Researcher: What surface does this 94-residue minibinder cover on its target, a DUF2249 domain-containing protein from Halobacteria?

Target: MEPSMLDRTDAPTDRPTDHLDVRSLGPPEPLQRTLERLAELPDETVLLQRNDRVPRFLFPKLDDRGYAYETLERDDDVVTAIWKP

Starting binder: RARRLTRDDIIDMLAEAVDDAFQVAEERLRRFGETPESIARRLLAIEDDRAAYRRARRLRARLDEDGEFSRREMDEQARRVVETLRILRRLLAQ

This is the structural model for those sequences.
């Protein structure tokens, strides 16, 4: 929940944000829950996914669904901002 | 507005589980002509859980060129994959 990380990405900074932390979850839940959450969210909401690894299996699914996204690898976690351009 | 998960989504979820459970370097998978996705597609095509387990277990053993894992560890790795497969089959059936 770090609004300042959005400033380091191309993600919009003037939209509502929602957060999903999948660090305690094992496959298939990180991918499953992320896609389910995105389907529920209003188009204007930016989803911030926190993970313990780069979510490389997620990116093609985001591409297929027309999302923009950017991942920041940090010391203790990996955060991916996901939004509709 | 809610969208159903596609078969491709299920394959990718299973591929993530294979990648996580098997802990095999991408270069080694490539030498064997496999990816986590190709393994997932093969396992999802097997209807019988015991047959899927035997295939996953055999693949895991073939990938263990350097004896990195015990038999018990490879059994557990294959079991984790098949447990995930069973969950994903239920999602696909919805």

Modeller: A mostly helical face with neighbouring loops, where prolines, leucines and a phenylalanine lie among charged side chains. All structures and outcomes here are computed, with nothing measured. Each step is compared with the baseline, the best design so far.

Researcher: If the binder carries D20V, would you call it stronger or weaker?

Modeller: Weaker, by prediction. D20, in helix 1, rests on target P27 and forms a salt bridge with target R53. The variant has no reliable pose, but valine cannot supply that charge pairing, which may explain the loss.

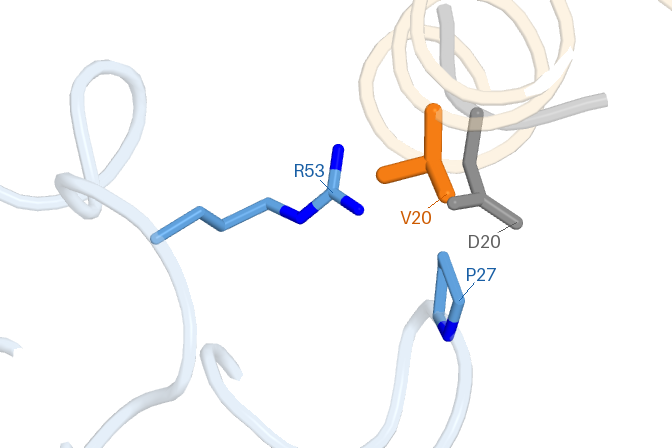
D20V beside target P27 and R53, with the old side chain gray, the new one orange and target residues blue. Only one of the repeated predictions is pictured each time, with dashes for its possible hydrogen bonds; some don't hold up in repeat predictions, and the text doesn't count them.

Researcher: Does D8H make it a weaker binder?

Modeller: Yes, it is predicted to be weaker. D8, in helix 1, only grazes target K61, and the variant cannot be placed confidently, so the contacts leave this unexplained.

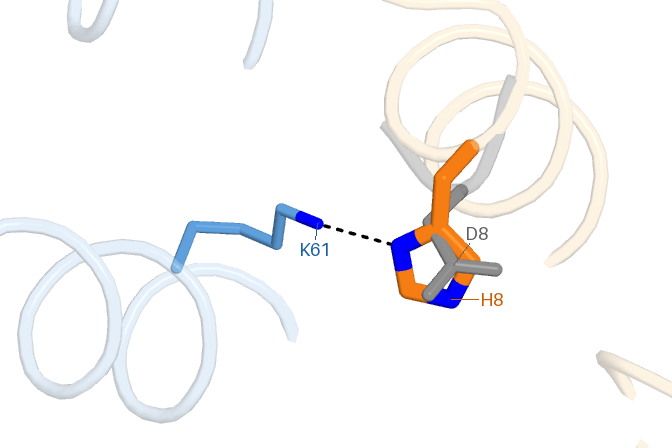
D8H beside target K61.

Researcher: I'm considering ordering L5W. Does it bind better or worse than the baseline?

Modeller: Far better in the prediction, and it becomes the baseline. L5, in the binder's opening loop, touches target L35, while tryptophan spans target Q32, L35 and E36. Its broad ring probably covers more of that helix, outweighing binder R1's lost hydrogen bonds to the target backbone at A39 and L41 and lost salt bridge to target D43.

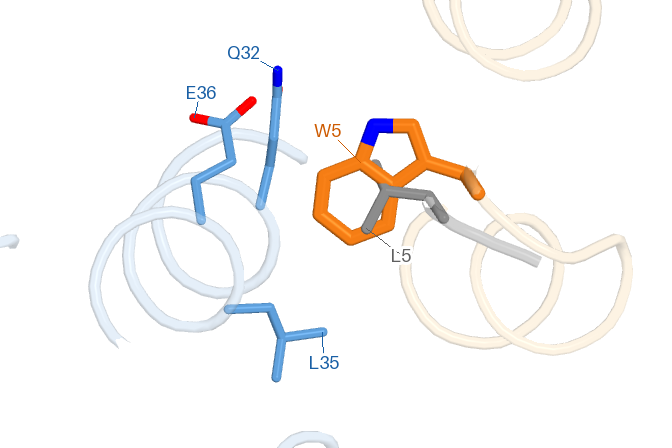
L5W with target Q32, L35 and E36.

Researcher: Does A15K/E37Q retain, exceed or fall short of the baseline's binding?

Modeller: It is predicted to fall far short. A15 in helix 1 and E37 in helix 3 both lie against target F57. The variant has no dependable pose; either replacement could disturb the fit around that ring.

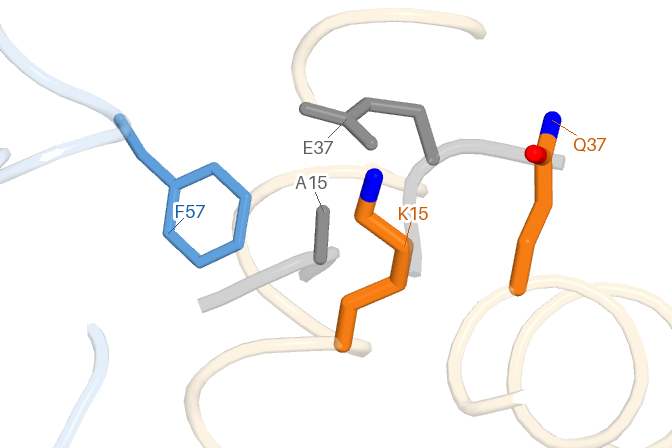
A15K/E37Q around target F57.

Researcher: What would you expect D8R/A17M to do to binding, if anything?

Modeller: I'd expect it to weaken greatly. Binder R8 gains a salt bridge to target D64 but brings positive charge near target K61. In the same helix, M17 packs against target P27, which alanine only brushes. Repulsion or crowding could outweigh the added contacts.

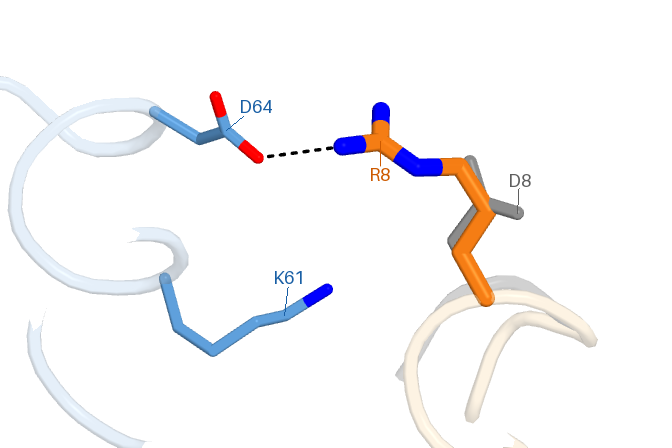
D8R with target K61 and D64.

Researcher: Would A15L/L91P give a stronger or weaker binder?

Modeller: Much weaker, as modelled, with no trustworthy pose. A15 sits against target F57, and L91, in helix 5, skims target Q32. Leucine might crowd the ring, or proline might break the helix.

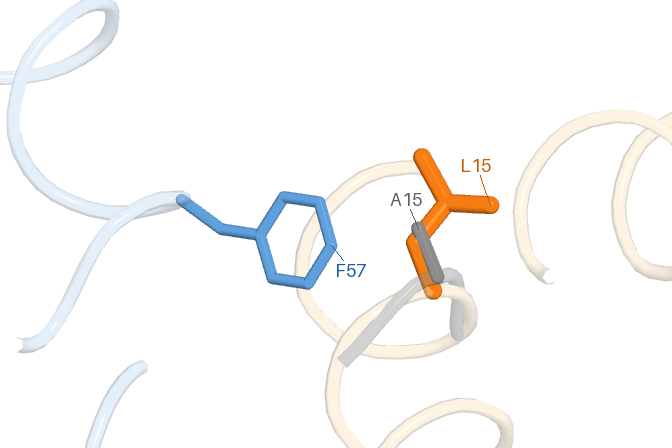
A15L beside target F57.

Researcher: I wonder whether D8E/D20A weakens binding.

Modeller: Yes, the predicted loss is large. Binder E8 comes near the like-charged target D64, while A20 keeps the contact with target P27 but gives up the bridge to target R53. That echoes D20V, though either replacement may contribute.

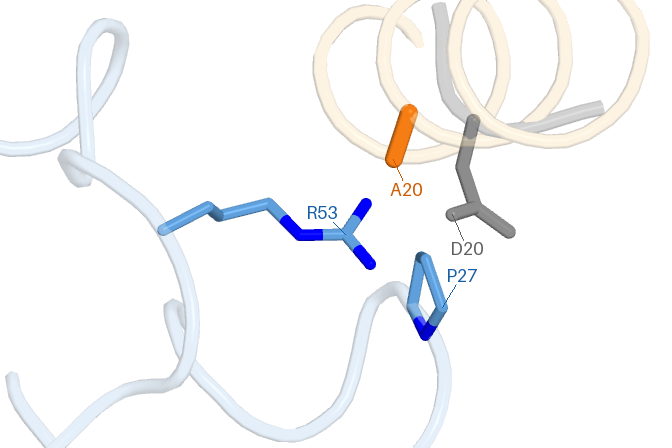
D20A with target P27 and R53.

Researcher: If I order D9E/A15Q, should I expect better or worse binding?

Modeller: Expect far worse. D9, in helix 1, pairs with target K61 and R65, and A15 meets target F57. Both side chains grow longer, perhaps too long for their places, but the variant's position is uncertain.

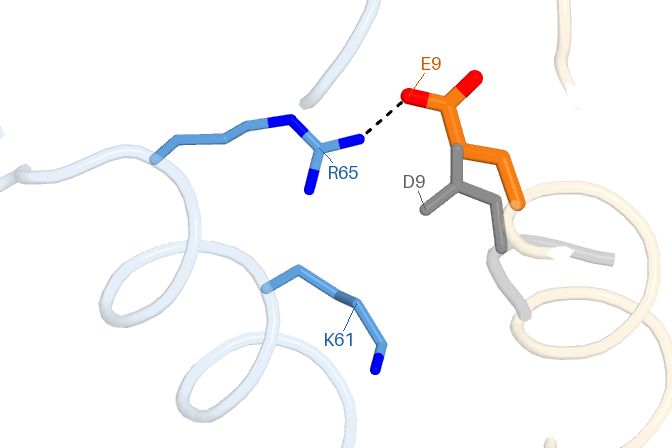
D9E with target K61 and R65.

Researcher: Does W5N match, exceed or fall short of the baseline?

Modeller: It falls far short in the prediction, with no settled pose. Small, polar asparagine presumably cannot replace the ring lying across target Q32, L35 and E36. W5 stays.

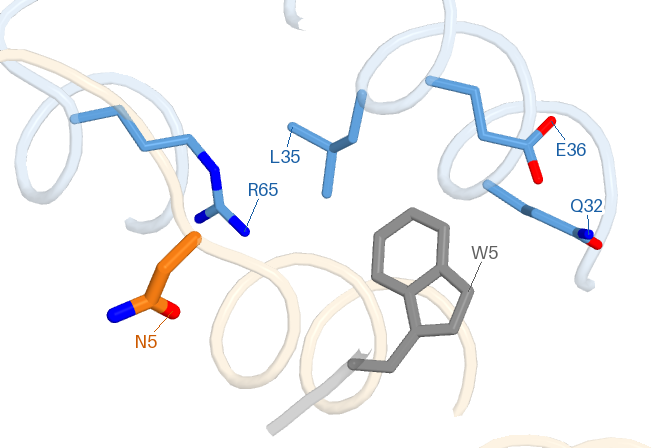
W5N laid onto the earlier design's pose, with target Q32, L35, E36 and R65.

Researcher: What effect would you expect from R3I/A21Y?

Modeller: Stronger predicted binding, so both join W5 in the baseline. In the opening loop, R3 touches target E36, whereas I3 lies against target L35, E36 and A39. In helix 1, Y21 reaches target P27, where A21 has no steady contact. Binder A17 also settles against that proline as binder E16 leaves it. Added nonpolar packing plausibly helps, though neither replacement is tested alone.

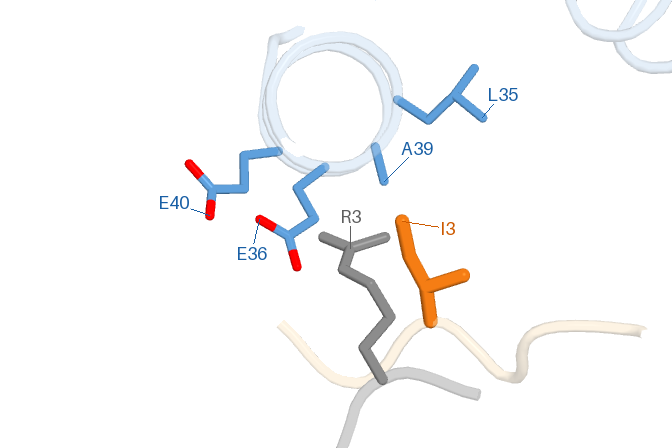
R3I with target L35, E36, A39 and E40.

Researcher: With D12A/F69L, is the binder stronger or weaker?

Modeller: Stronger, as computed, and both carry forward. In helix 1, A12 still packs against target K61 but lacks D12's salt bridge to it. Binder position 69, in a loop, has no steady target contact before or after. The contacts don't account for the gain.

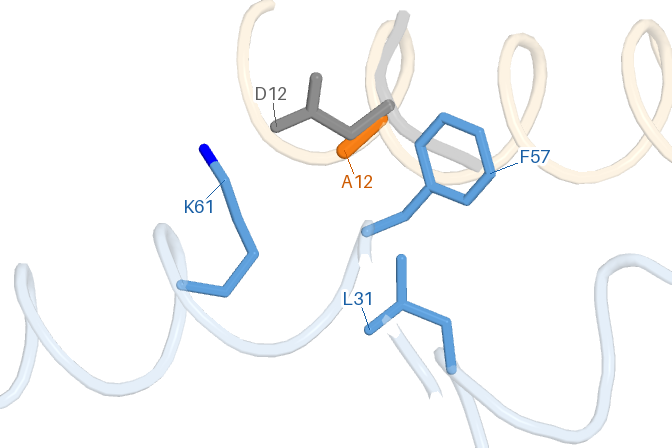
D12A with target L31, F57 and K61.

Researcher: Does A12L weaken that baseline?

Modeller: Yes, predicted binding drops sharply. Leucine extends the contact from target K61 to P60, and binder R1 regains its hydrogen bond to the backbone of target A39. Despite these additions, the branched side chain may be too bulky here.

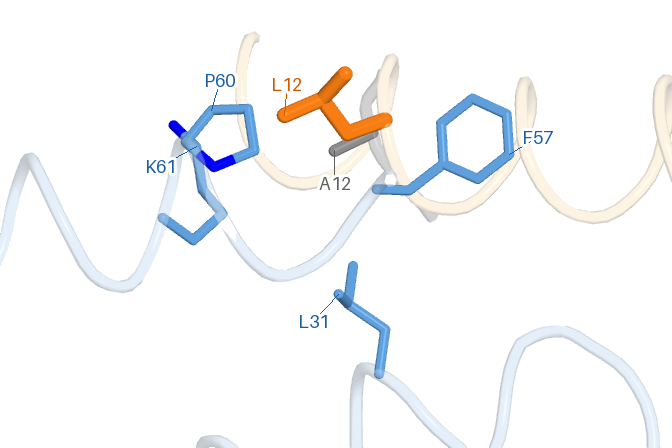
A12L with target L31, F57, P60 and K61.

Researcher: Suppose I order D8E/P36F. Does it bind better or worse?

Modeller: Neither; it is predicted to be about the same, so the baseline stands. Binder E8, like D8, hardly reaches target K61. In helix 3, F36 keeps proline's contact with target F57 and adds target R56, without evident net benefit.

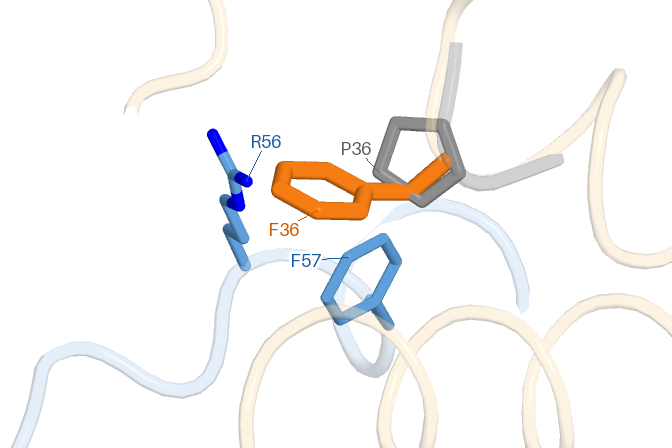
P36F with target R56 and F57.

Researcher: Does A15S/E16I retain the baseline's binding, exceed it or fall short?

Modeller: It falls far short, as modelled. Both helix 1 positions still touch target F57, and I16 adds target P27 and L31. However, binder A12, E26 and E37 lose their contacts with target K61, R56 and F57 respectively, suggesting that the wider interface shifts.

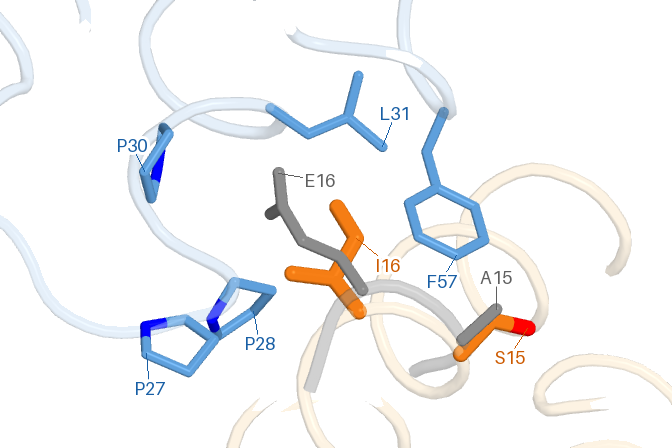
A15S/E16I with target P27, P28, P30, L31 and F57.

Researcher: What should I3K/T84L do to binding strength?

Modeller: The prediction is a large weakening. Binder K3 loses isoleucine's hold on target L35, E36 and A39. In helix 5, L84 touches target P28 as threonine does, but L91 leaves target Q32. Lost packing in either region could be responsible.

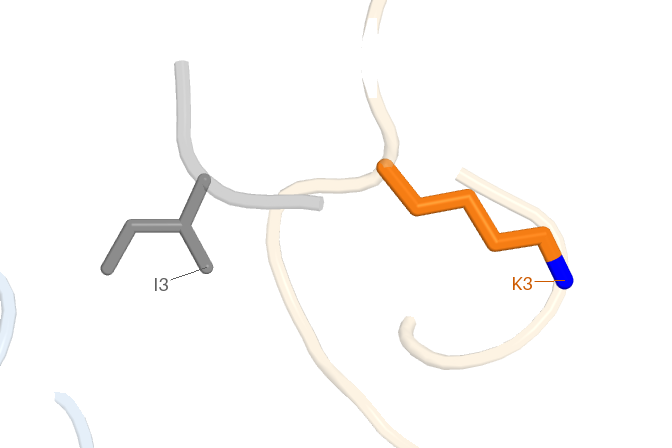
I3K, with the old binder laid onto the new pose and no target residue near enough to draw.

Researcher: Would you call A15Y/E26D stronger or weaker?

Modeller: Far weaker, by prediction. Y15 still meets target F57, but binder P36 and E37 no longer do, perhaps displaced by tyrosine's bulk. In helix 2, the shorter D26 keeps E26's salt bridge to target R56 but loses the packing against it.

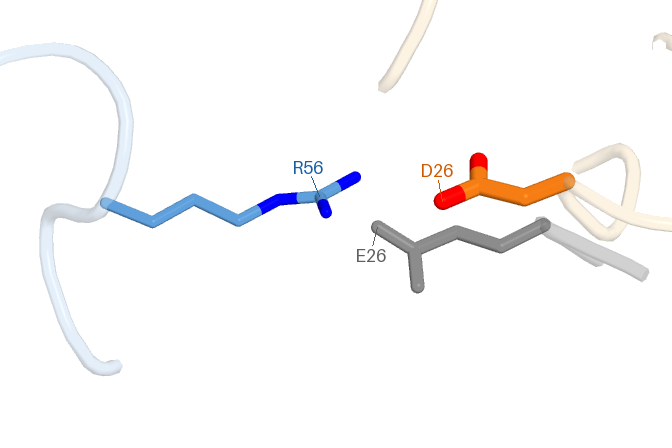
E26D beside target R56.

Researcher: Is M13K/E26D a weaker binder than the baseline?

Modeller: Yes, much weaker in the prediction, and without a reliable pose. M13, in helix 1, nestles among target P28, L31 and Q32, where burying lysine's charge would probably be costly. This step also shortens E26 beside target R56, so the cause isn't isolated.

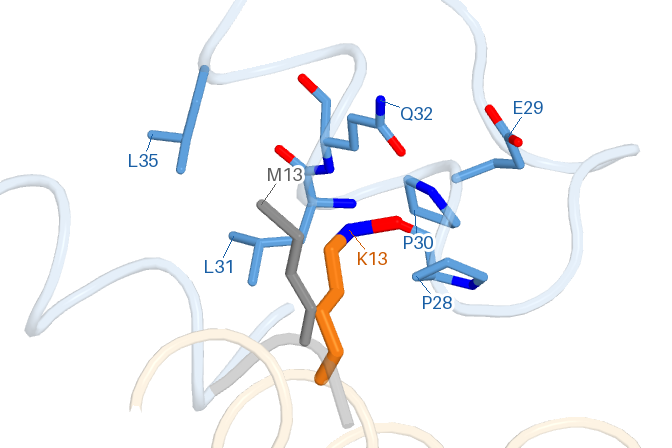
M13K with target P28, E29, P30, L31, Q32 and L35.

Researcher: Would D9K bind better or worse, if I ordered it?

Modeller: Far worse, as computed. D9 forms salt bridges with target K61 and R65. The variant cannot be placed with confidence, but reversing the charge likely turns attraction into repulsion.

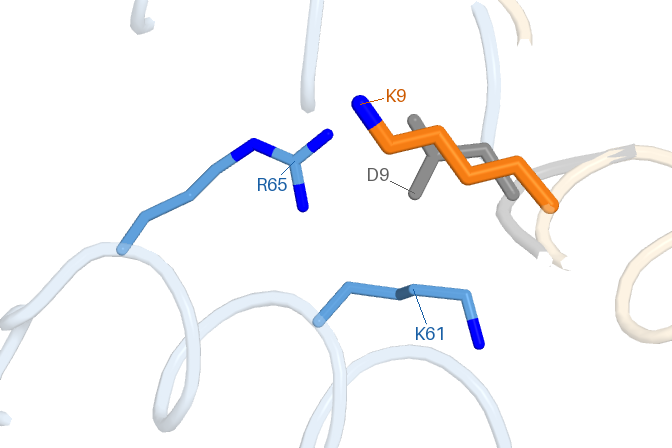
D9K with target K61 and R65.

Researcher: Which design is best overall?

Modeller: The one carrying R3I/L5W/D12A/A21Y/F69L. It is predicted to bind far better than the start, with a confidently modelled interface.

Its sequence: RAIRWTRDDIIAMLAEAVDDYFQVAEERLRRFGETPESIARRLLAIEDDRAAYRRARRLRARLDEDGELSRREMDEQARRVVETLRILRRLLAQ

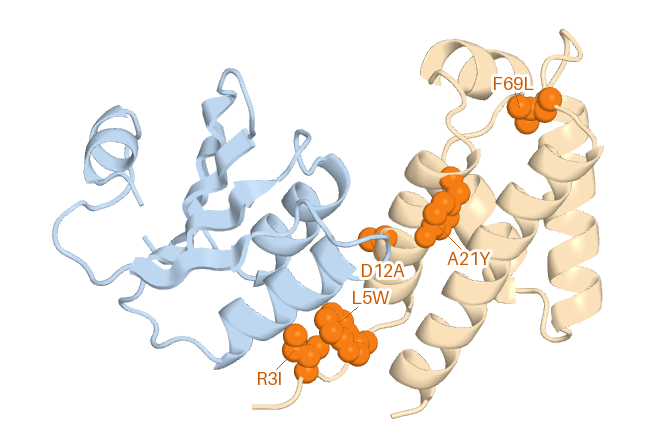
The final complex, with the target pale blue, the binder pale orange and side chains that differ from the start as orange spheres.

Researcher: What does this target want from a binder?

Modeller: The predictions favor hydrophobic side chains in the binder's opening loop, over the helix around target L35: most clearly W5, and probably I3. They also favor keeping acidic D9 opposite target K61 and R65, and D20 opposite target R53. The best design covers target P27 and P28 with side chains including aromatic Y21 and nonpolar M13, and pairs D19 and E26 with target R56, though their individual contributions aren't isolated.

Near target F57 and K61, small binder residues appear preferable. Alanine far outperforms leucine at 12, and every variant replacing A15 fares much worse, although always alongside another replacement. The predictions argue against bulk at those positions, a small polar residue at 5, and positive charge at 9 or, less certainly, at 3 and 13. Extra contacts alone do not ensure stronger predicted binding.